Antibody Fv mutations at the interface with a Myxococcia DUF6968 protein

Target, a DUF6968 domain-containing protein from Myxococcia (possibly a single domain of it): MKGAIASVEIFVAEAGTTEGQRRRLTLTVTAPDRADDGGGWMCRVALADLHRPTAVTGLDSVSALGAAIAQARAWLDALDAQGATLFRDRKGESRFQLE

Starting antibody Fv: VH: EVQLVESGGGLIQPGGSLRLSCAASGLTLSSNDMSWVRQAPGKGLEWVSVIDTGGSTYYADSVKGRFTISRDNSKNTLYLQMNSLRAEDTAVYYCARNAGPLKSWGQGTLVTVSS VL: DIQMTQSPSSLSASVGDRVTITCQASQDGYGGPNWYQQKPGKAPKLLIYDADDLETGVPSRFSGSGSGTDFTFTISSLQPEDIATYYCQQSDWDTVTFGQGTRLEIK

Co-folded model of the target and the binder:
């Protein structure tokens, strides 16, 4: 994955989902980089195959990275609000939470 | 079940304009990135444009400055405004949900640009 | 932008054959590769996403592999209904790129 600094596979179960029906999502965050306009920093975050890479910005590289994690949390919170359960494995033996 | 239905295709002269529509059901456009993909007769797939949930838009170089992707969330409808049409824009135009992979596709609408 | 070079451009094979299609990216991408089947007169259908994961409802005879820039799509035992054109696809940050396609025919 080009530019990735962090990645995790997350397995999603809808209500009533049986083992083996959990869908794989892959959360990826890239290294912050200077924005093309020179005014700040940009970081990209994706949740394949639900959300394509999305650019977020910050005044510095740490803020841009923090915004990327916040975007990821918002996406995962939306799944939770829809009744999905998140796991670290396809068998559903370990729950996933983004701290 | 997701359904995407394109409309608005037809025959147009070079230099003309046309607006395509993609009506969605089973899918909320405000919560999903959407793309247009085209396919010239007998040719391969060519990505055209994407609009993300925040309203940012991106285009293939071949259409930049001539095509505009947009959506109307109240009608759950995606649009492609095509201006300054050329013969090479002749294609079947598909809308699709873009999650990285293009997961749900419409059946396409044909645009023919010819004298 | 990423260029995707797909090989071969066409092939003929018999029912039961193992079929392999390759795709080479000019550089690493951010998503994919994804593989699509398009039957004549129909919209493309996603078969495989993120190199090797099957989309729901796709028969297990379809598979994908590879990493970095070199990727492979395989049909383990070709069936008559597999007549189609197959495309690989990858994303750059702002754009999407398809391979030029592989037309598969049954002999």
């Amino acid at each position: 994955m080009k530019g990735a600094i962090a990645s995790v596979e997350i397995f999603v179960a809808e209500a009533g989902t049986t083992e083996g029906q959990r869908r794989r999502l892959t959360l990826t965050v890239t290294a912050p980089d200077r924005a093309d306009d020179g005014g700040g920093w940009m970081c990209r975050v994706a949740l394949a195959d639900l959300h394509r890479p999305t650019a977020v910005t910050g005044l510095d590289s740490v803020s841009a990275l923090g915004a990327a994690i916040a975007q990821a949390r918002a996406w995962l919170d939306a799944l939770d609000a829809q009744g999905a359960t998140l796991f670290r494995d396809r068998k559903g033996e370990s729950r996933f939470q983004l701290e | 079940e997701v359904q995407l239905v394109e409309s608005g295709g037809g025959l147009i002269q070079p230099g003309g304009s046309l607006r395509l529509s993609c009506a969605a059901s089973g899918l909320t456009l405000s919560s999903n990135d959407m793309s247009w993909v085209r396919q010239a007769p007998g040719k391969g797939l060519e990505w055209v444009s994407v609009i993300d949930t925040g309203g940012s838009t991106y285009y293939a170089d071949s259409v930049k400055g001539r095509f505009t992707i947009s959506r109307d969330n109240s009608k759950n409808t995606l649009y492609l405004q095509m201006n300054s049409l050329r013969a090479e824009d002749t294609a079947v135009y598909y809308c699709a949900r873009n999650a990285g992979p293009l997961k749900s596709w419409g059946q396409g609408t044909l645009v023919t640009v010819s004298s | 932008d990423i260029q995707m070079t797909q090989s071969p451009s066409s092939l003929s094979a018999s029912v039961g054959d193992r079929v392999t299609i390759t795709c080479q990216a000019s550089q690493d991408g951010y998503g994919g590769p994804n593989w699509y089947q398009q039957k004549p007169g129909k919209a493309p259908k996603l078969l495989i996403y993120d190199a090797d994961d099957l989309e729901t409802g796709v028969p297990s005879r379809f598979s994908g592999s590879g990493s970095g820039t070199d990727f492979t799509f395989t049909i383990s035992s070709l069936q008559p209904e597999d007549i189609a054109t197959y495309y690989c696809q990858q994303s750059d940050w702002d754009t999407v790129t398809f391979g030029q396609g592989t037309r598969l025919e049954i002999k």

The site combines strands, which carry target R23, R24, T30 and R44, with loops, which carry M1, D49 to P53 and R90. It is rich in arginine. In the starting design, the heavy chain (HC) surrounds target R52 and lies against D49 and L50. The light chain (LC) presents aspartates to target R24, R44 and R90, and a tyrosine to the N-terminus.

All structures are predictions, and every binding outcome is computed from their interfaces rather than measured. Numbering is sequential along each chain, and residues without an HC or LC label belong to the target. The starting design is the first lead.

1. HC P101->I in CDR-H3, together with LC D53->L in CDR-L2, scores below the current lead. HC I101 rests on D49 as the proline did. LC L53 still touches R24 but cannot form the aspartate's salt bridges to R24 and R90, and HC K103 loses its salt bridge to D49. Either a nonpolar group beside arginines or a less constrained CDR-H3 could be responsible, and neither mutation is kept.

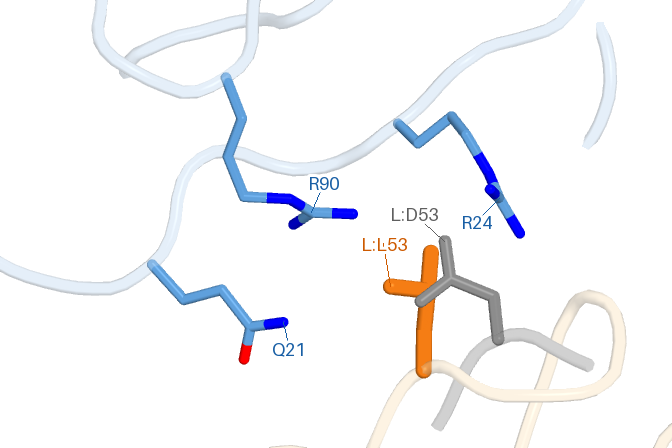
LC D53->L beside target Q21, R24 and R90, with the old side chain in gray, the new one in orange and target residues in blue. Each close-up shows one of several predicted models, with close polar atoms joined by dashes; the text counts only contacts that most of the models share.

2. LC D53->Q alone is predicted to be tolerated, with no clear gain. Glutamine gives up the salt bridges but still lies against R24 and hydrogen-bonds to R90. Elsewhere, HC K103 is no longer close to the like-charged R23. A neutral polar group appears able to stand in for the charge here. The current lead stays.

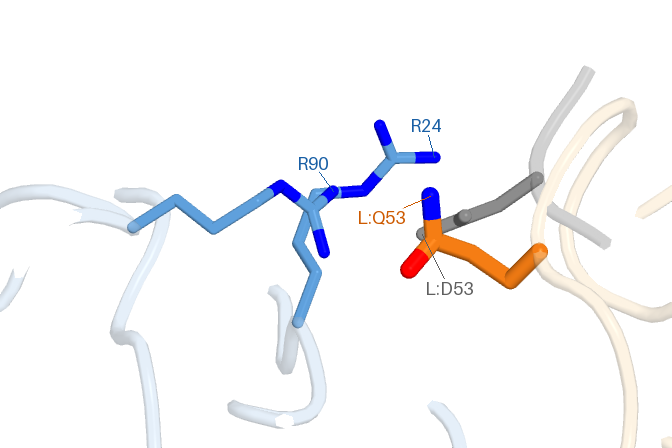
LC D53->Q with target R24 and R90.

3. With HC K103->R in CDR-H3, the modelled interaction gets weaker. Lysine forms a salt bridge with D49, whereas arginine hydrogen-bonds to that residue's backbone and remains near the positive R23. The bulkier group probably keeps the repulsion while losing the ion pair that offsets it, so lysine is retained.

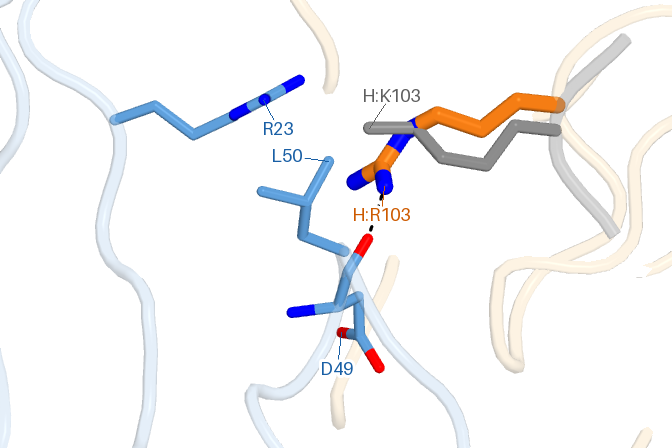
HC K103->R with target R23, D49 and L50.

4. HC D52->Y and HC Y58->D, both in CDR-H2, come out far behind in the prediction. In the current lead, HC D52 only grazes R52, while the ring of HC Y58 lies against it. The variant has no reliable docked structure, so its contacts cannot be read. Exchanging the acid and the ring may disrupt the surroundings of R52. The pair is discarded.

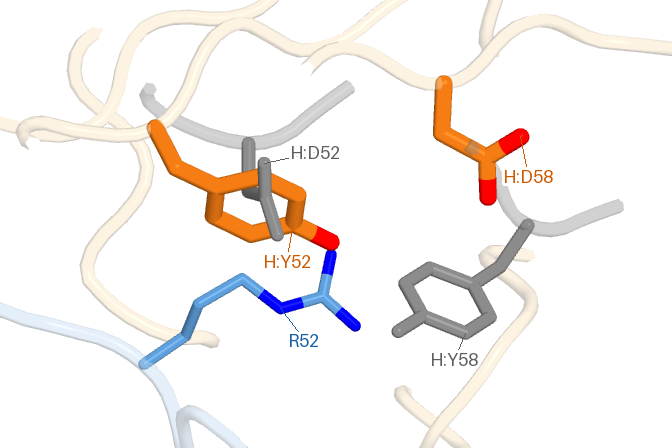
HC D52->Y and HC Y58->D with target R52.

5. HC A99->T in CDR-H3 leaves the modelled interaction about as strong as before. Threonine preserves the alanine's contact with L50 and adds a hydrogen bond to the backbone of D49. That bond may only repay the cost of taking a polar group out of water. Alanine remains in the current lead.

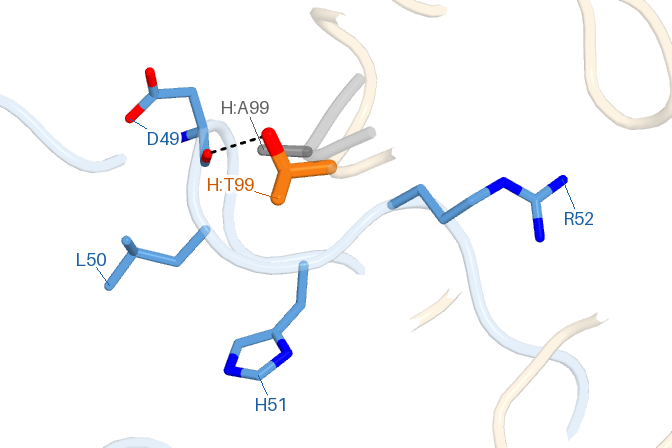
HC A99->T with target D49, L50, H51 and R52.

6. HC D52->Y combined with LC D94->N in CDR-L3 is predicted to be severely damaging and is dropped. The mutations replace the acid near R52 and the acid that pairs with R44, and the complex can no longer be modelled with confidence. HC Y52 is shared with variant 4, which suggests that a large ring fits poorly there, although it is never tested alone.

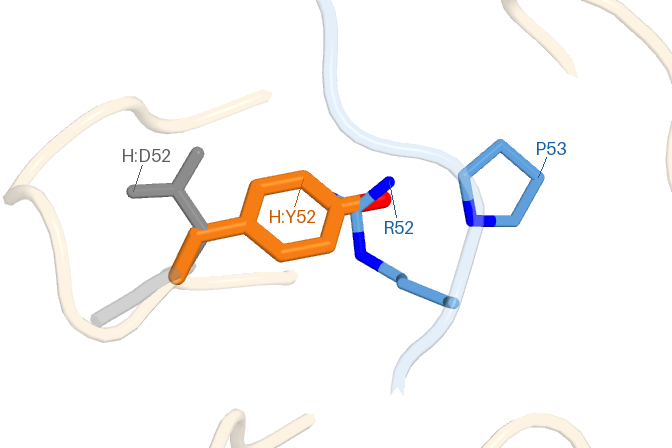
HC D52->Y, laid onto the earlier design's pose, with target R52 and P53.

7. LC G29->T and LC Y30->W in CDR-L1 are together expected to reduce affinity. LC G29 makes a backbone hydrogen bond with K2, whereas threonine only brushes M1 and K2. Tyrosine contacts M1 and K2, while tryptophan spreads over M1, T28, T30 and P53. The salt bridge from LC D94 to R44 also disappears. The lost polar contacts may outweigh the broader packing, but the two mutations cannot be separated. Neither carries forward.

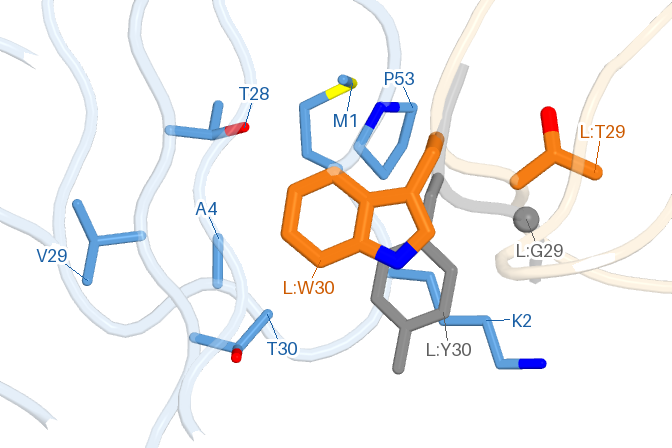
LC G29->T and LC Y30->W with target M1, K2, T28, T30 and P53.

8. HC A99->S scores about level with the current lead, which is unchanged. Serine still touches L50 and hydrogen-bonds to its backbone. As with threonine, the position accepts a small hydroxyl side chain, but the added bond brings no evident predicted benefit.

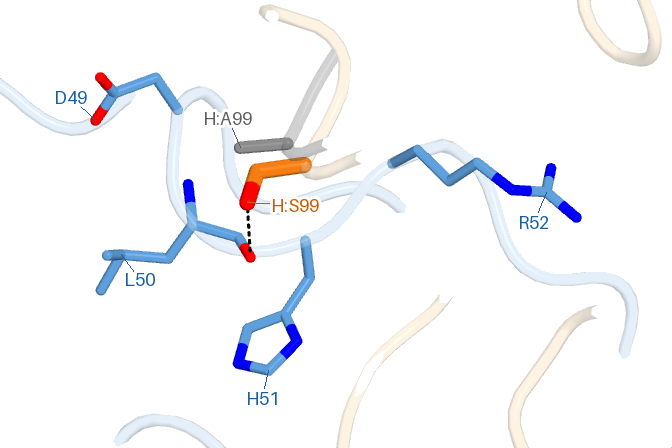
HC A99->S with target D49, L50, H51 and R52.

9. LC Y30->L comes out ahead in the prediction and becomes the current lead. Leucine leaves M1 and K2 and settles against T30, R44, A46 and P53, where a compact hydrophobic group plausibly suits the methyl groups, proline ring and arginine stem. The surrounding contacts also shift. LC D92 replaces LC D94 as the salt-bridge partner of R44, LC W93 trades T30 for M42, and HC D52 gains a salt bridge with R52. The benefit may therefore extend beyond local packing.

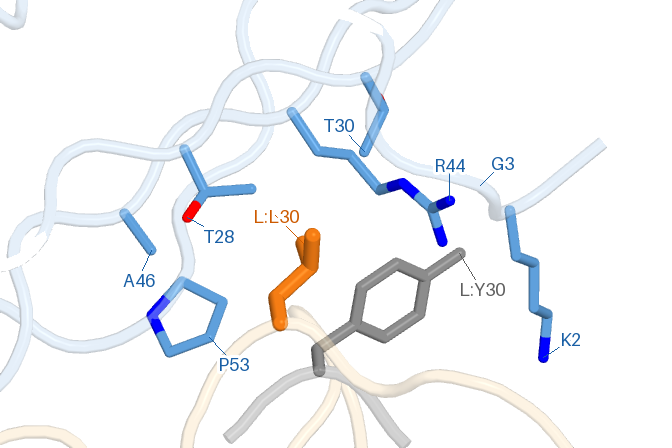
LC Y30->L with target K2, T28, T30, R44, A46 and P53.

10. LC D53->Q, now alongside LC L30, is expected to enhance affinity and is carried forward. In this background the aspartate pairs with R24 but no longer with R90, and glutamine replaces that salt bridge with packing against R24. Removing a charge may ease crowding with the nearby LC D50 and LC D52, though the contacts do not fully explain the gain. The same mutation makes no difference in variant 2, so its value depends on context.

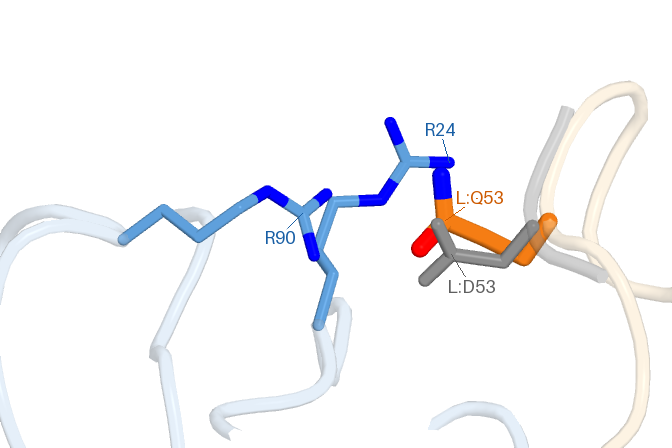
LC D53->Q with target R24 and R90.

11. For LC G31->K in CDR-L1, the modelled interaction gets much weaker. Glycine makes no consistent target contact, yet with lysine no dependable binding mode emerges. A long, positive side chain may lack room or be repelled by this arginine-rich face, or the loop may need glycine's flexibility to position LC L30. Glycine stays.

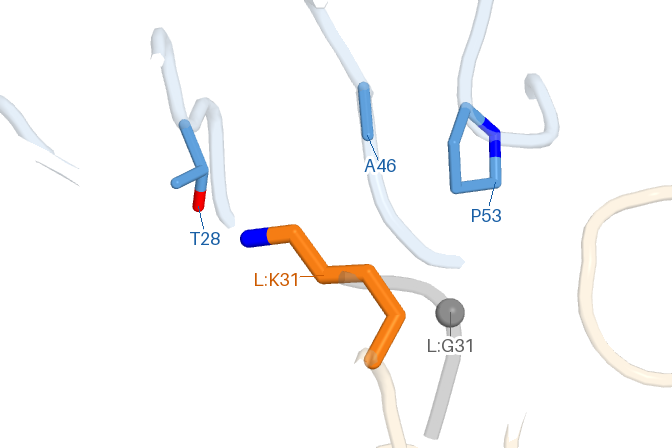
LC G31->K, laid onto the earlier design's pose, with target T28, A46 and P53.

12. LC L30->I with the reversion LC Q53->D scores far below the current lead and is not adopted. In the lead, leucine contacts T30, R44 and P53, and glutamine contacts R24. The placement of the variant is too uncertain to assign contacts. Because it differs from variant 9 only at LC position 30, isoleucine is the likely main cause. Its branch next to the backbone may not suit the loop or the surface that leucine fits.

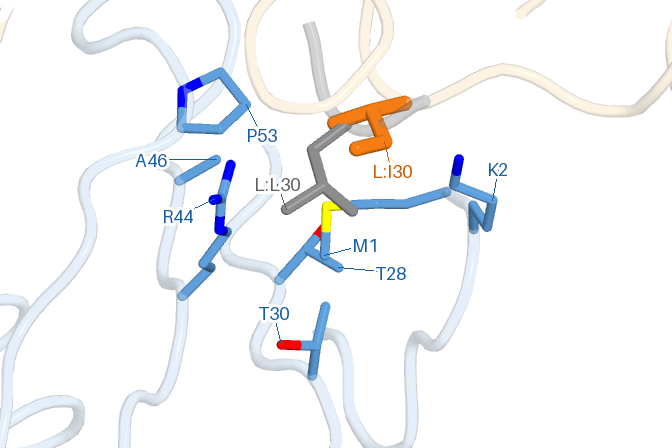
LC L30->I with target T28, T30, R44, A46 and P53.

13. HC N98->E and HC G100->S in CDR-H3 are predicted to be advantageous, and both enter the current lead. Glutamate keeps the asparagine's packing on R52 and adds a salt bridge, while HC D33 and HC D52 lose theirs to that arginine. Serine rests on A48, whereas glycine only skims R52. HC A99 also gains a backbone hydrogen bond with L50, HC K103 packs against D49, and LC L30 reaches T28. CDR-H3 seems to sit more closely along the target loop, but the credit belongs to the pair.

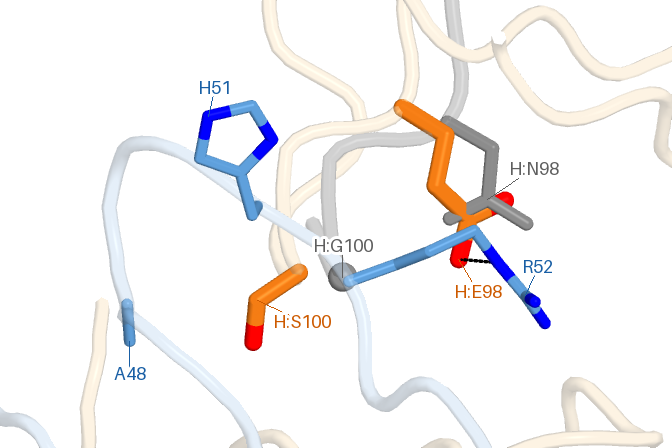
HC N98->E and HC G100->S with target A48, H51 and R52.

14. LC Y49->W, in the framework just before CDR-L2, is expected to reduce affinity sharply. Tyrosine lies against D49 and hydrogen-bonds to the backbone of R24. Tryptophan contacts A48 and D49 but loses that bond. LC D50 also loses its backbone hydrogen bond to R24 and its contact with A48, and LC D52 loses its salt bridge with R24. The larger ring probably displaces CDR-L2, and a new contact between LC S91 and P53 does not compensate. Tyrosine is kept.

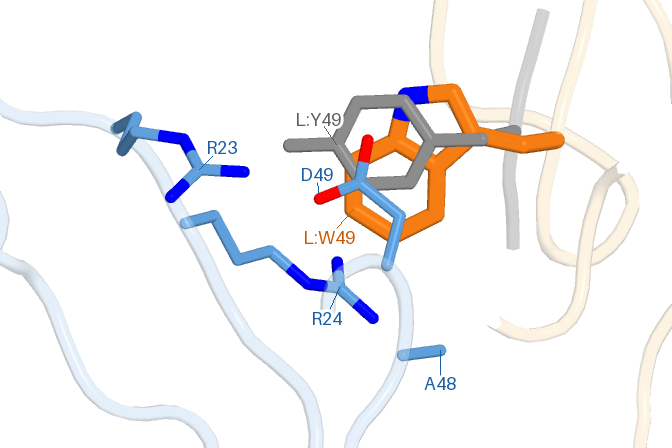
LC Y49->W with target R23, R24, A48 and D49.

15. HC S100->Y comes out behind the current lead in the prediction, so serine remains. Tyrosine extends the contact from A48 to R52 and P53 and makes a backbone hydrogen bond with D49, while LC S91 gains contact with P53. However, HC E98 loses its salt bridge with R52, and LC L30 loses contact with A46. The ring appears to add surface at the expense of more useful neighboring interactions.

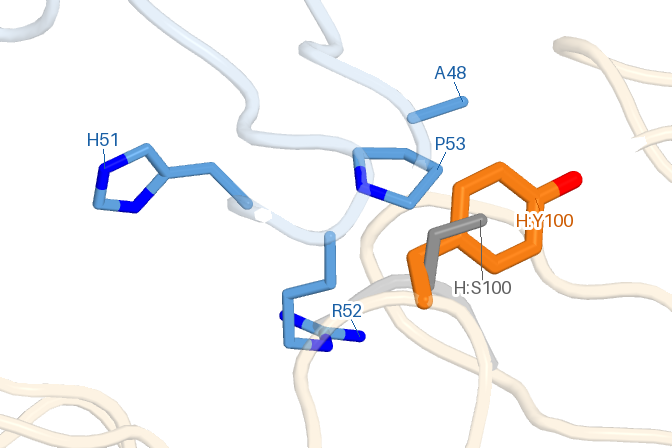
HC S100->Y with target A48, H51, R52 and P53.

The best design overall is variant 13, which carries HC N98->E, HC G100->S, LC Y30->L and LC D53->Q. It scores far above the starting design, and its interface is predicted with confidence.

Final sequence: VH: EVQLVESGGGLIQPGGSLRLSCAASGLTLSSNDMSWVRQAPGKGLEWVSVIDTGGSTYYADSVKGRFTISRDNSKNTLYLQMNSLRAEDTAVYYCAREASPLKSWGQGTLVTVSS VL: DIQMTQSPSSLSASVGDRVTITCQASQDGLGGPNWYQQKPGKAPKLLIYDADQLETGVPSRFSGSGSGTDFTFTISSLQPEDIATYYCQQSDWDTVTFGQGTRLEIK

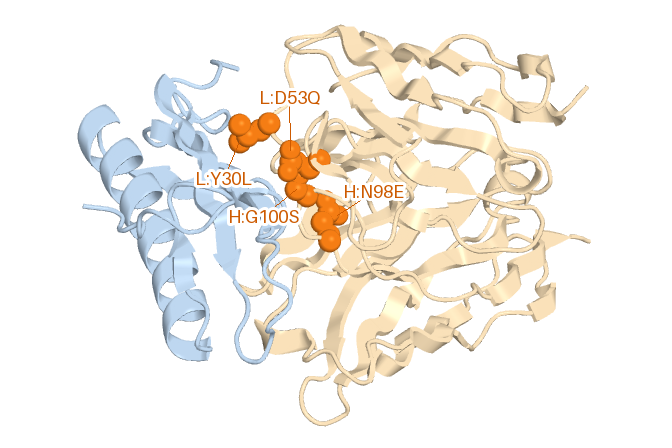
The whole final complex, with the target in pale blue, the binder in pale orange and side chains that differ from the start as orange spheres.

The predictions favor a binder that meets the target's arginines with well-placed acids and follows the A48 to P53 segment with compact side chains. In the final model, HC E98 pairs with R52, supported by packing from HC D33 and HC V50. LC D92 pairs with R44 beside the broad contact of LC W93, and LC D50 and LC D52 pair with R24. At LC 53, neutral glutamine is preferred in this setting, lying against R24 and hydrogen-bonding to R90.

The patch formed by T28, T30, R44, A46 and P53 favors leucine at LC 30, with glycine next to it at LC 31. Along the target loop, the models favor serine over tyrosine at HC 100, lysine over arginine at HC 103 and tyrosine over tryptophan at LC 49. HC 99 accepts alanine, serine or threonine. The predictions argue against added bulk at LC 31, LC 49, HC 100 and probably HC 52, and against isoleucine at LC 30. Extra contacts bring no predicted advantage in the variants where neighboring salt bridges and backbone hydrogen bonds are lost without replacement.